Successive mutations of a nanobody against a transcriptional regulator

The target was a transcriptional regulator, or possibly one domain of it, with the sequence MNPKIPTLTKAEEQVMQYLWTVKKGFLKDILEQFSTPKPHTNTVSTILKILIEKGYVNYTLQGRQHEYFPLISQKQYSGKSLSGLVENYFSGSYKNAVSFLVEKNELTVEDLELLLHELKNKR

The starting nanobody, numbered sequentially like the target, was QVQLQESGGGLVEAGGSLRLSCLGSGLTFSSWSFGWFRQAPGKEREFVASIGDEDGTTNYADSVKGRFTISRDNAKNTVYLQMSSLKPEDTAVYYCAGINIFFGRVWGQGTQVTVSS

Predicted complex (target, then binder):
Amino acid sequence: MNPKIPTLTKAEEQVMQYLWTVKKGFLKDILEQFSTPKPHTNTVSTILKILIEKGYVNYTLQGRQHEYFPLISQKQYSGKSLSGLVENYFSGSYKNAVSFLVEKNELTVEDLELLLHELKNKR
Amino acid sequence: QVQLQESGGGLVEAGGSLRLSCLGSGLTFSSWSFGWFRQAPGKEREFVASIGDEDGTTNYADSVKGRFTISRDNAKNTVYLQMSSLKPEDTAVYYCAGINIFFGRVWGQGTQVTVSS
């Protein structure tokens, strides 16, 4: 039985967004992604330590500095976030979520027909 | 049940080469990131290499850069670690690890690599 990957706080998620943007980097590269006023260096380094403990980030040593990189991709994270939304607000039904988007004119029947055609042809 | 099984370890002379394999079962392999870690006697487990799920981005510990190559074959559910120019300092139990946000982190049981002088 494998321990589940913990959820992220808003601050932790922001650091992950910056790390996904730079793909890998030193603490200073991550700090440069923040708008002014920038957080204190210790705040970001503490968050990176937490992200390592949660299994989202690891690092290599480059001389005496840590070069951080993500272990969980943005694609994986987005997939889980979407699955959570569907579970919490659509009773776990992806069909209901898609139907909702069609009812709100965010997705058309023509869009669905084109997608189905693409999926059949890609098989 | 998600499982990882390493193979390919053994005894090799310094300067030699060895390829480790990590076979995954019970998982959708392409949605996982993978890595190799190693642990020498009396030392903490250390990171060796990783490979991402999307674009195959790789990362290597400084001590193995240029000598080790991680790769994956999603069709065979296998991650590889090609080791060359082996040194006695590379002697360790090598562990495969996978991580996926839905399933957490999974470790293999490890395979022994021994590099003699």

All structures and changes in binding were computational predictions, not measurements.

Trial 1 combined S33N in CDR1 with F103L in CDR3. S33 hydrogen-bonded to the backbone of target L71, while F103 grazed target N2 and P3. The pair was predicted to be a large setback, and the variant could not be placed reliably. A larger side chain at 33 may have fitted poorly against the target backbone, although the two mutations were not separated.

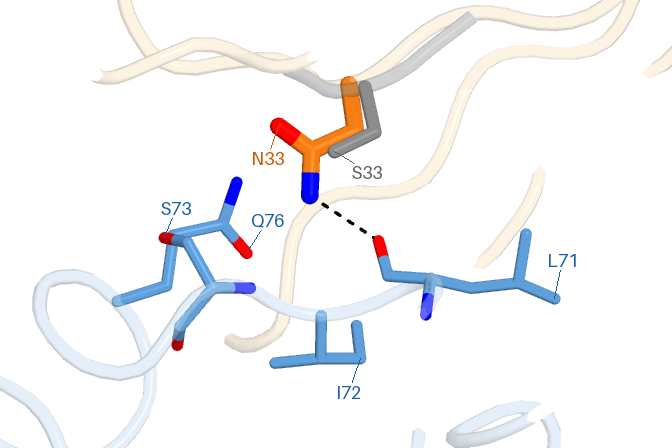
S33N near target L71, I72, S73 and Q76, with the old side chain gray, the new one orange and target residues blue. Dashes in these pictures mark polar contacts in a single prediction; the discussion ignores those that don't recur across predictions.

Trial 2 made N100H in CDR3, where the asparagine lightly touched target I5 and Q76. Once histidine was introduced, the nanobody became a far weaker predicted binder. No reliable pose emerged, and such slight contacts did not explain the loss.

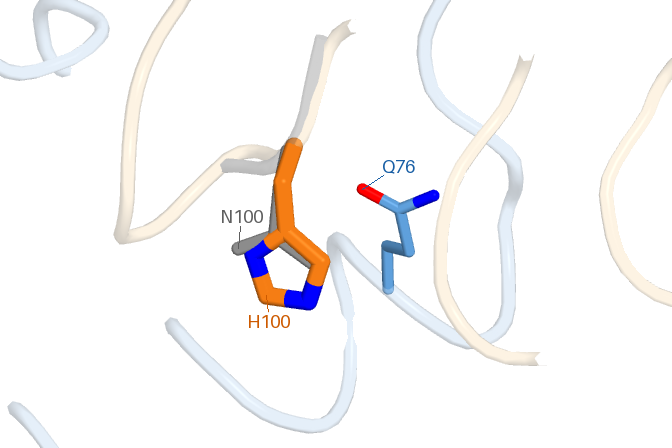
N100H beside target Q76.

Trial 3 paired I101W with G104I in CDR3. I101 nestled among target I5, Y56, I72, Q76, Y77 and K80, its backbone hydrogen-bonding to Q76 and K80, whereas G104 skimmed target P3 and I5. Checked in silico, the pair looked like a severe downgrade. The pose was uncertain. Tryptophan may have overfilled the site, or losing glycine may have strained the loop.

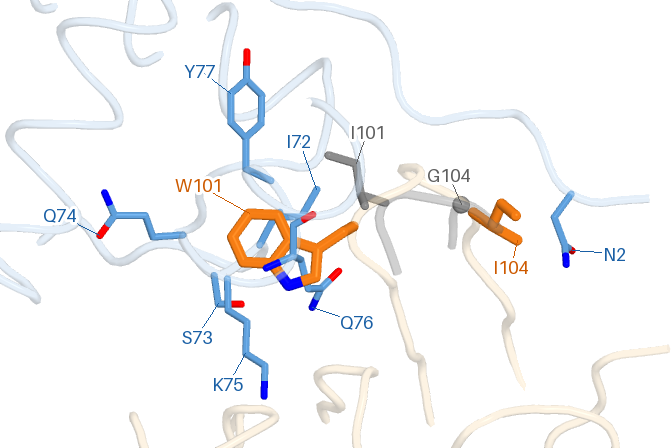
I101W and G104I laid onto the earlier design's pose, with target N2 and I72 through Y77.

Trial 4 introduced S33I and F102Y, replacing the serine bonded to target L71 and a CDR3 phenylalanine resting against target K80. Predicted binding was weaker than that of the working design, still the starting sequence. The variant had no dependable pose. Added bulk at 33 was again a possible cause, though the tyrosine could not be excluded.

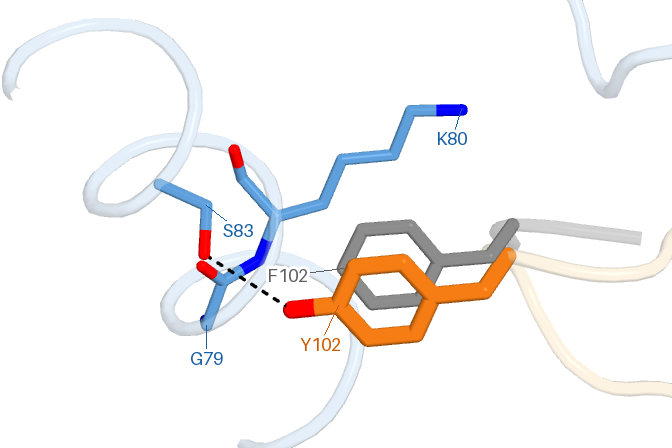
F102Y with target G79, K80 and S83.

Trial 5 combined T58W in CDR2 with I99L in CDR3. The backbone of T58 hydrogen-bonded to target K24, and I99 lay against target I5, G55, L71 and I72. Predicted binding persisted essentially unchanged, and neither mutation was kept. W58 preserved the bond, as suits a main-chain interaction, while L99 retained only L71 and I72. In CDR2, D53 lost its hydrogen bond to target Q76 and E54 its contact with target K75, apparently at little net cost.

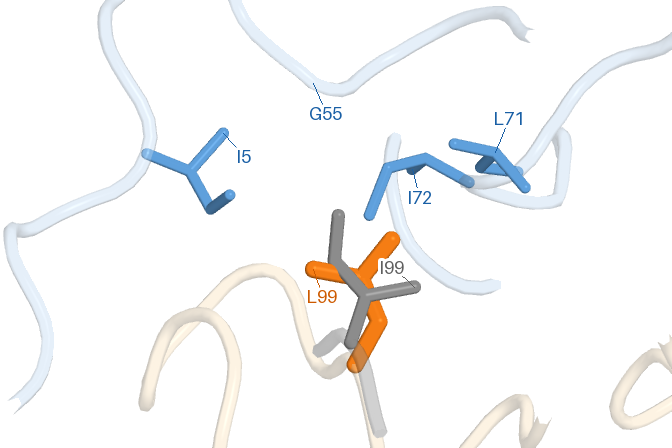
I99L with target I5, G55, L71 and I72.

Trial 6 made R105F in CDR3, where arginine brushed target N2, P3 and G55. The mutation was a likely improvement in the model and entered the working design. F105 settled against target G55 and L71, a nonpolar surface that probably suited a ring better than a flexible, charged side chain. Binder D55 also gained a salt bridge to target K23, while I99 drew away from I5 and G55, and D53 lost its bond to Q76.

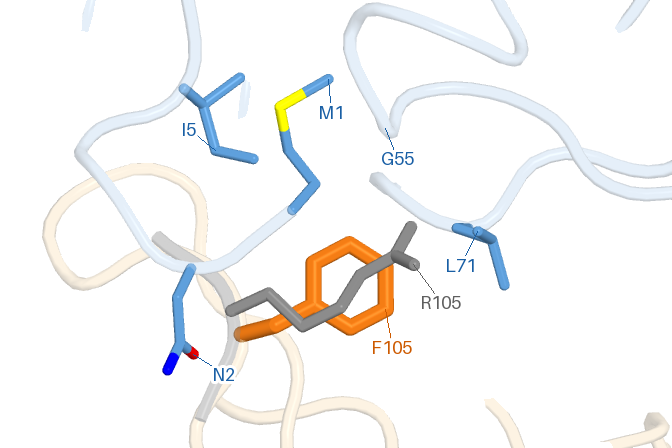
R105F with target M1, N2, I5, G55 and L71.

Trial 7 paired I99T with F105L. I99 now contacted target L71 and I72, and F105 covered G55 and L71. With both mutations in place, the nanobody became a much weaker predicted binder. It could not be positioned with confidence. Shrinking both side chains, and making one polar, plausibly left too little hydrophobic cover around L71.

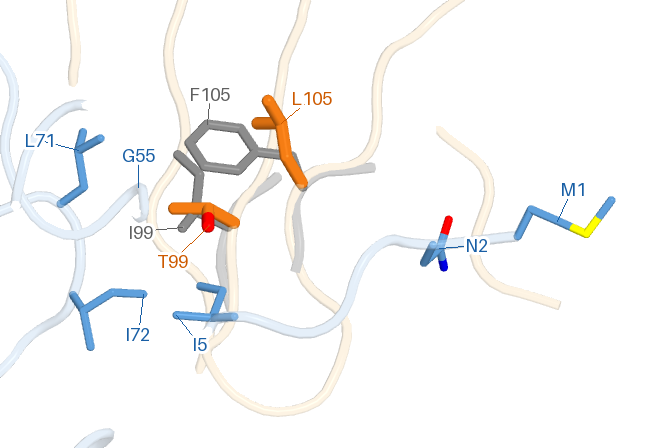
I99T and F105L with target M1, N2, I5, G55, L71 and I72.

Trial 8 combined E54G with N100H. E54 leaned on target K75, and N100 was in marginal contact with target I5, I72 and Q76. In silico, this looked like a major downgrade. G54 made no lasting contact, while H100 kept the same marginal ones. Removing an acidic side chain from beside a lysine may have contributed.

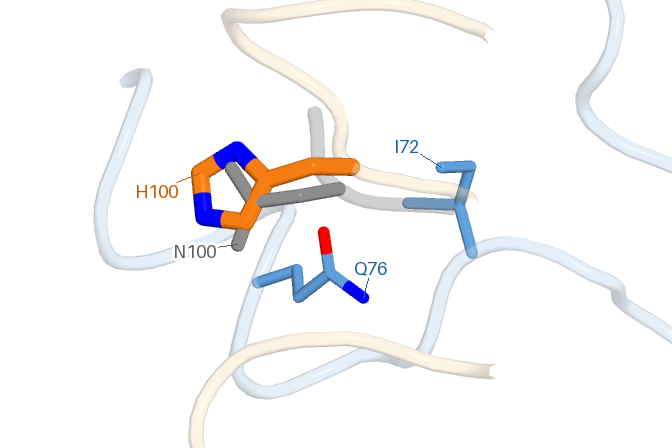
N100H with target I72 and Q76.

Trial 9 applied N100H alone, at the same position bordering target I5, I72 and Q76. This variant's computed binding was weaker than that of the working design. Histidine made the same light contacts, and I101 gained a backbone-to-backbone hydrogen bond with target I5, so the contacts did not explain the decline. The steeper fall in trial 8 suggested that E54G had carried its own cost.

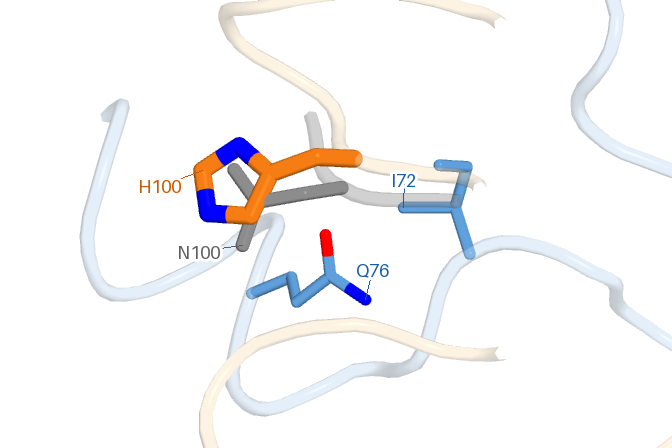
N100H, as a single mutation, with target I72 and Q76.

Trial 10 introduced I99W and F102E, where isoleucine touched target L71 and I72 and phenylalanine touched target K80. Relative to the working design, predicted binding improved, and both were carried forward. W99 rested on L71 and hydrogen-bonded to its backbone, a dual role open to an indole but not to isoleucine. E102 stayed against K80, whose positive charge may have favored an acid. D53 regained its bond to Q76, while the D55 salt bridge and the contact of I101 with I5 disappeared. Neither mutation could be credited alone.

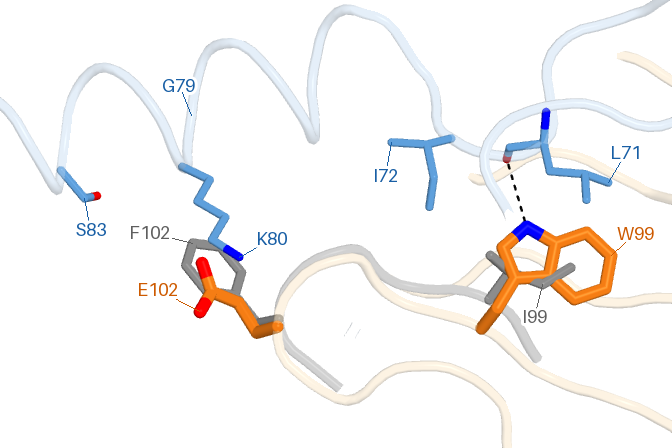
I99W and F102E with target L71, I72, G79, K80 and S83.

Trial 11 made N100H in this new background, where N100 grazed target I5 and Q76. The mutation was expected to be a wash and was not retained. H100 sat more closely against Q76, and the backbone of binder S31 gained a hydrogen bond to that residue. The effect of histidine thus seemed to depend on the surrounding loop.

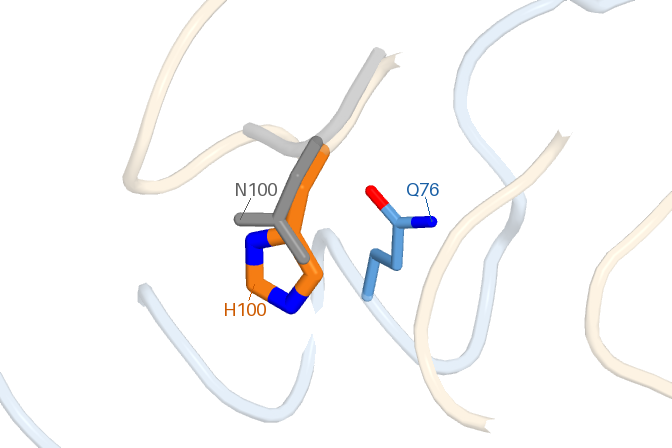
N100H with target Q76.

Trial 12 paired D53L with I101L. D53 hydrogen-bonded to target S73 and Q76, while I101 contacted target Y56, I72, Q76, Y77 and K80 and bonded to Q76 through its backbone. Once both leucines were introduced, the nanobody became a far weaker binder in the model. L53 touched Q76 but made no hydrogen bonds. L101 reached I5 but lost Q76 altogether, and F105 left L71. The loss of polar anchoring around Q76, to which both mutations contributed, was a plausible cause.

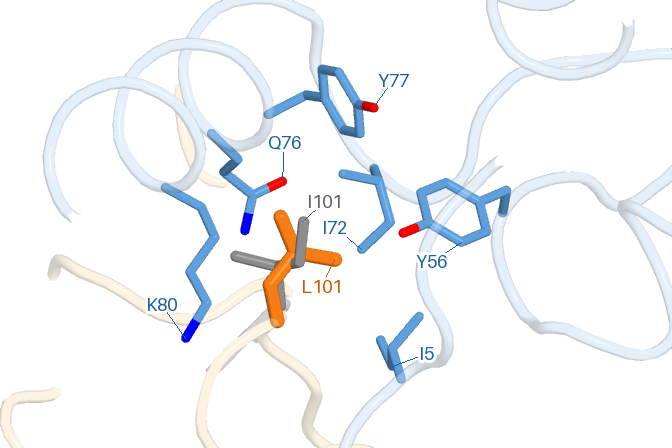
I101L with target I5, Y56, I72, Q76, Y77 and K80.

Trial 13 made E102D, shortening the acid that lay against target K80. Checked computationally, it looked like a wash, and E102 stayed. D102 formed a salt bridge with K80 to no net benefit, suggesting that either acid served this position.

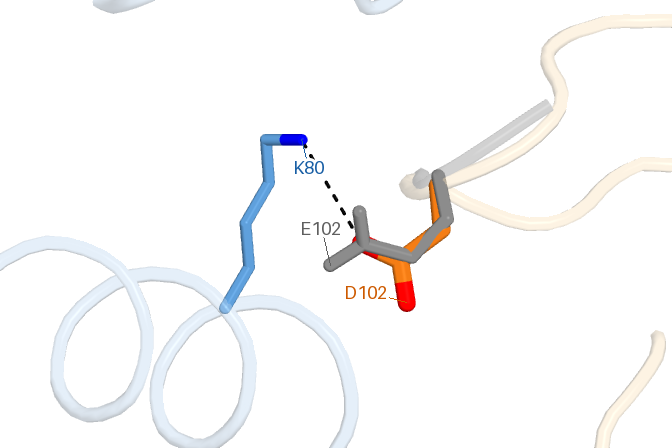
E102D with target K80.

Trial 14 made I101P at the residue lodged among target Y56, I72, Q76, Y77 and K80. The variant's predicted binding fell below that of the working design. Proline kept I72, Q76 and K80 but lost both tyrosines and the backbone hydrogen bond to Q76. Binder S31, S33 and W99 gained bonds to Q76, while D53 lost its own and E102 left K80. Proline's compact ring probably filled the site less well than isoleucine.

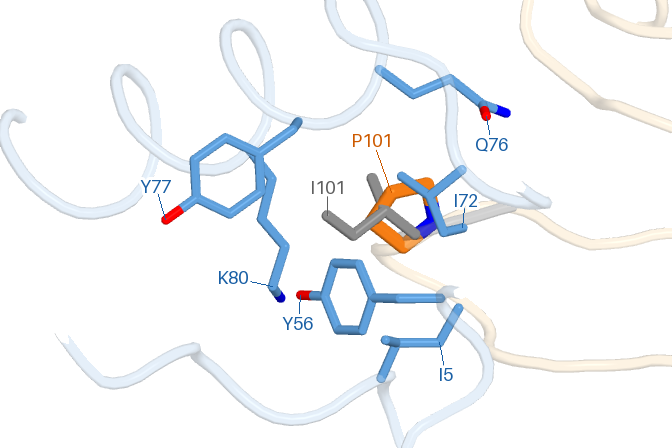
I101P with target I5, Y56, I72, Q76, Y77 and K80.

Trial 15 combined T58S with N100G, at residues that only brushed the target, T58 at K24 and N100 at I5 and Q76. Modelled binding deteriorated sharply. Both replacements stayed peripheral, but I101 lost its packing and hydrogen bond with Q76, and D53 also lost its bond there, while S31 and S33 gained bonds to it. Glycine may have loosened the loop that presents I101, though its effect was not isolated.

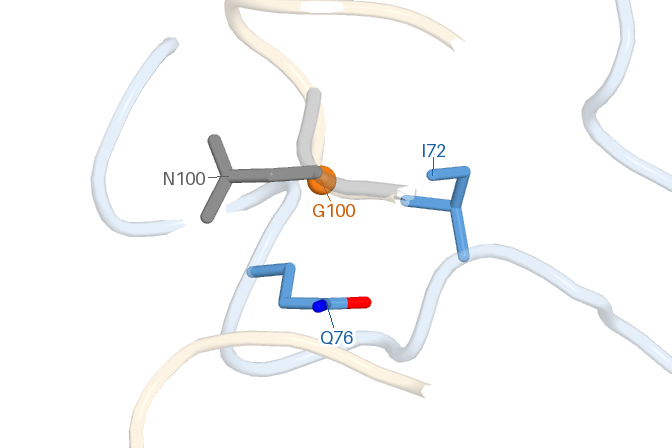
N100G with target I72 and Q76.

Trial 16 paired S33G with G52D in CDR2. By then S33 only skimmed target L71 and Q76, and G52 had no persistent contact. The pair was predicted to be an improvement and joined the working design. G33 merely grazed Q76 and D52 made no stable contact, but the backbones of S31 and W99 gained hydrogen bonds to Q76, and the salt bridge from D55 to target K23 returned. The benefit was probably indirect, perhaps a reseating of the loops, and could not be assigned to either mutation.

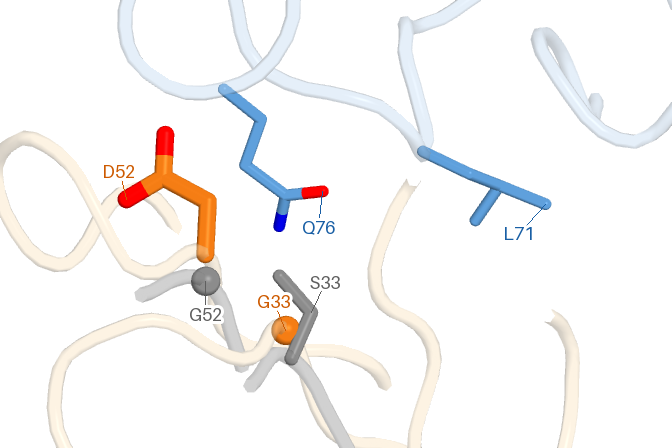
S33G and G52D with target L71 and Q76.

The best design carried S33G, G52D, I99W, F102E and R105F. It was predicted to bind far better than the starting nanobody, through a confidently modelled interface, and its sequence was QVQLQESGGGLVEAGGSLRLSCLGSGLTFSSWGFGWFRQAPGKEREFVASIDDEDGTTNYADSVKGRFTISRDNAKNTVYLQMSSLKPEDTAVYYCAGWNIEFGFVWGQGTQVTVSS

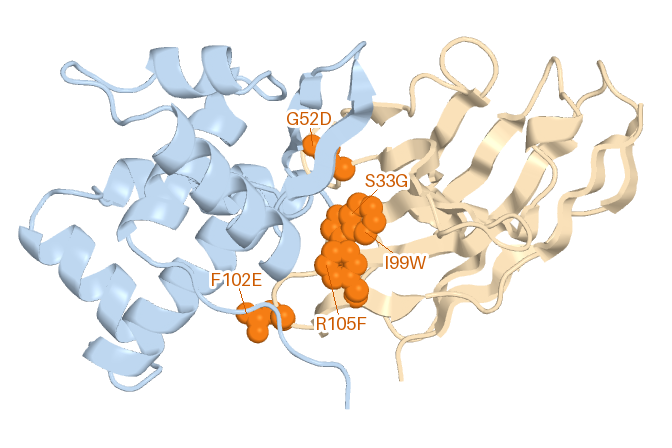
The final complex, with the target pale blue, the binder pale orange and side chains that differ from the start as orange spheres.

Overall, the predictions favored large hydrophobic side chains around target L71, with F105 also covering I5 and G55, and W99 adding a bond to the L71 backbone. They favored isoleucine at 101, in the site formed by target I5, Y56, I72, Q76, Y77 and K80. Target Q76 was the polar center, engaged by D53 and the backbones of S31, W99 and I101. Acids suited the target's lysines, with E54 at K75, D55 at K23 and either acid at 102 beside K80. Binder T58 and N59 held target K24, while N59 and framework F47 covered target F69, although these contacts were little explored.

The predictions argued against replacing I101 or N100, enlarging residue 33, shrinking 99 and 105 together, or removing the acids at 53 and 54, though much of this evidence came from paired mutations. An added hydrogen bond or salt bridge did not by itself ensure better predicted binding.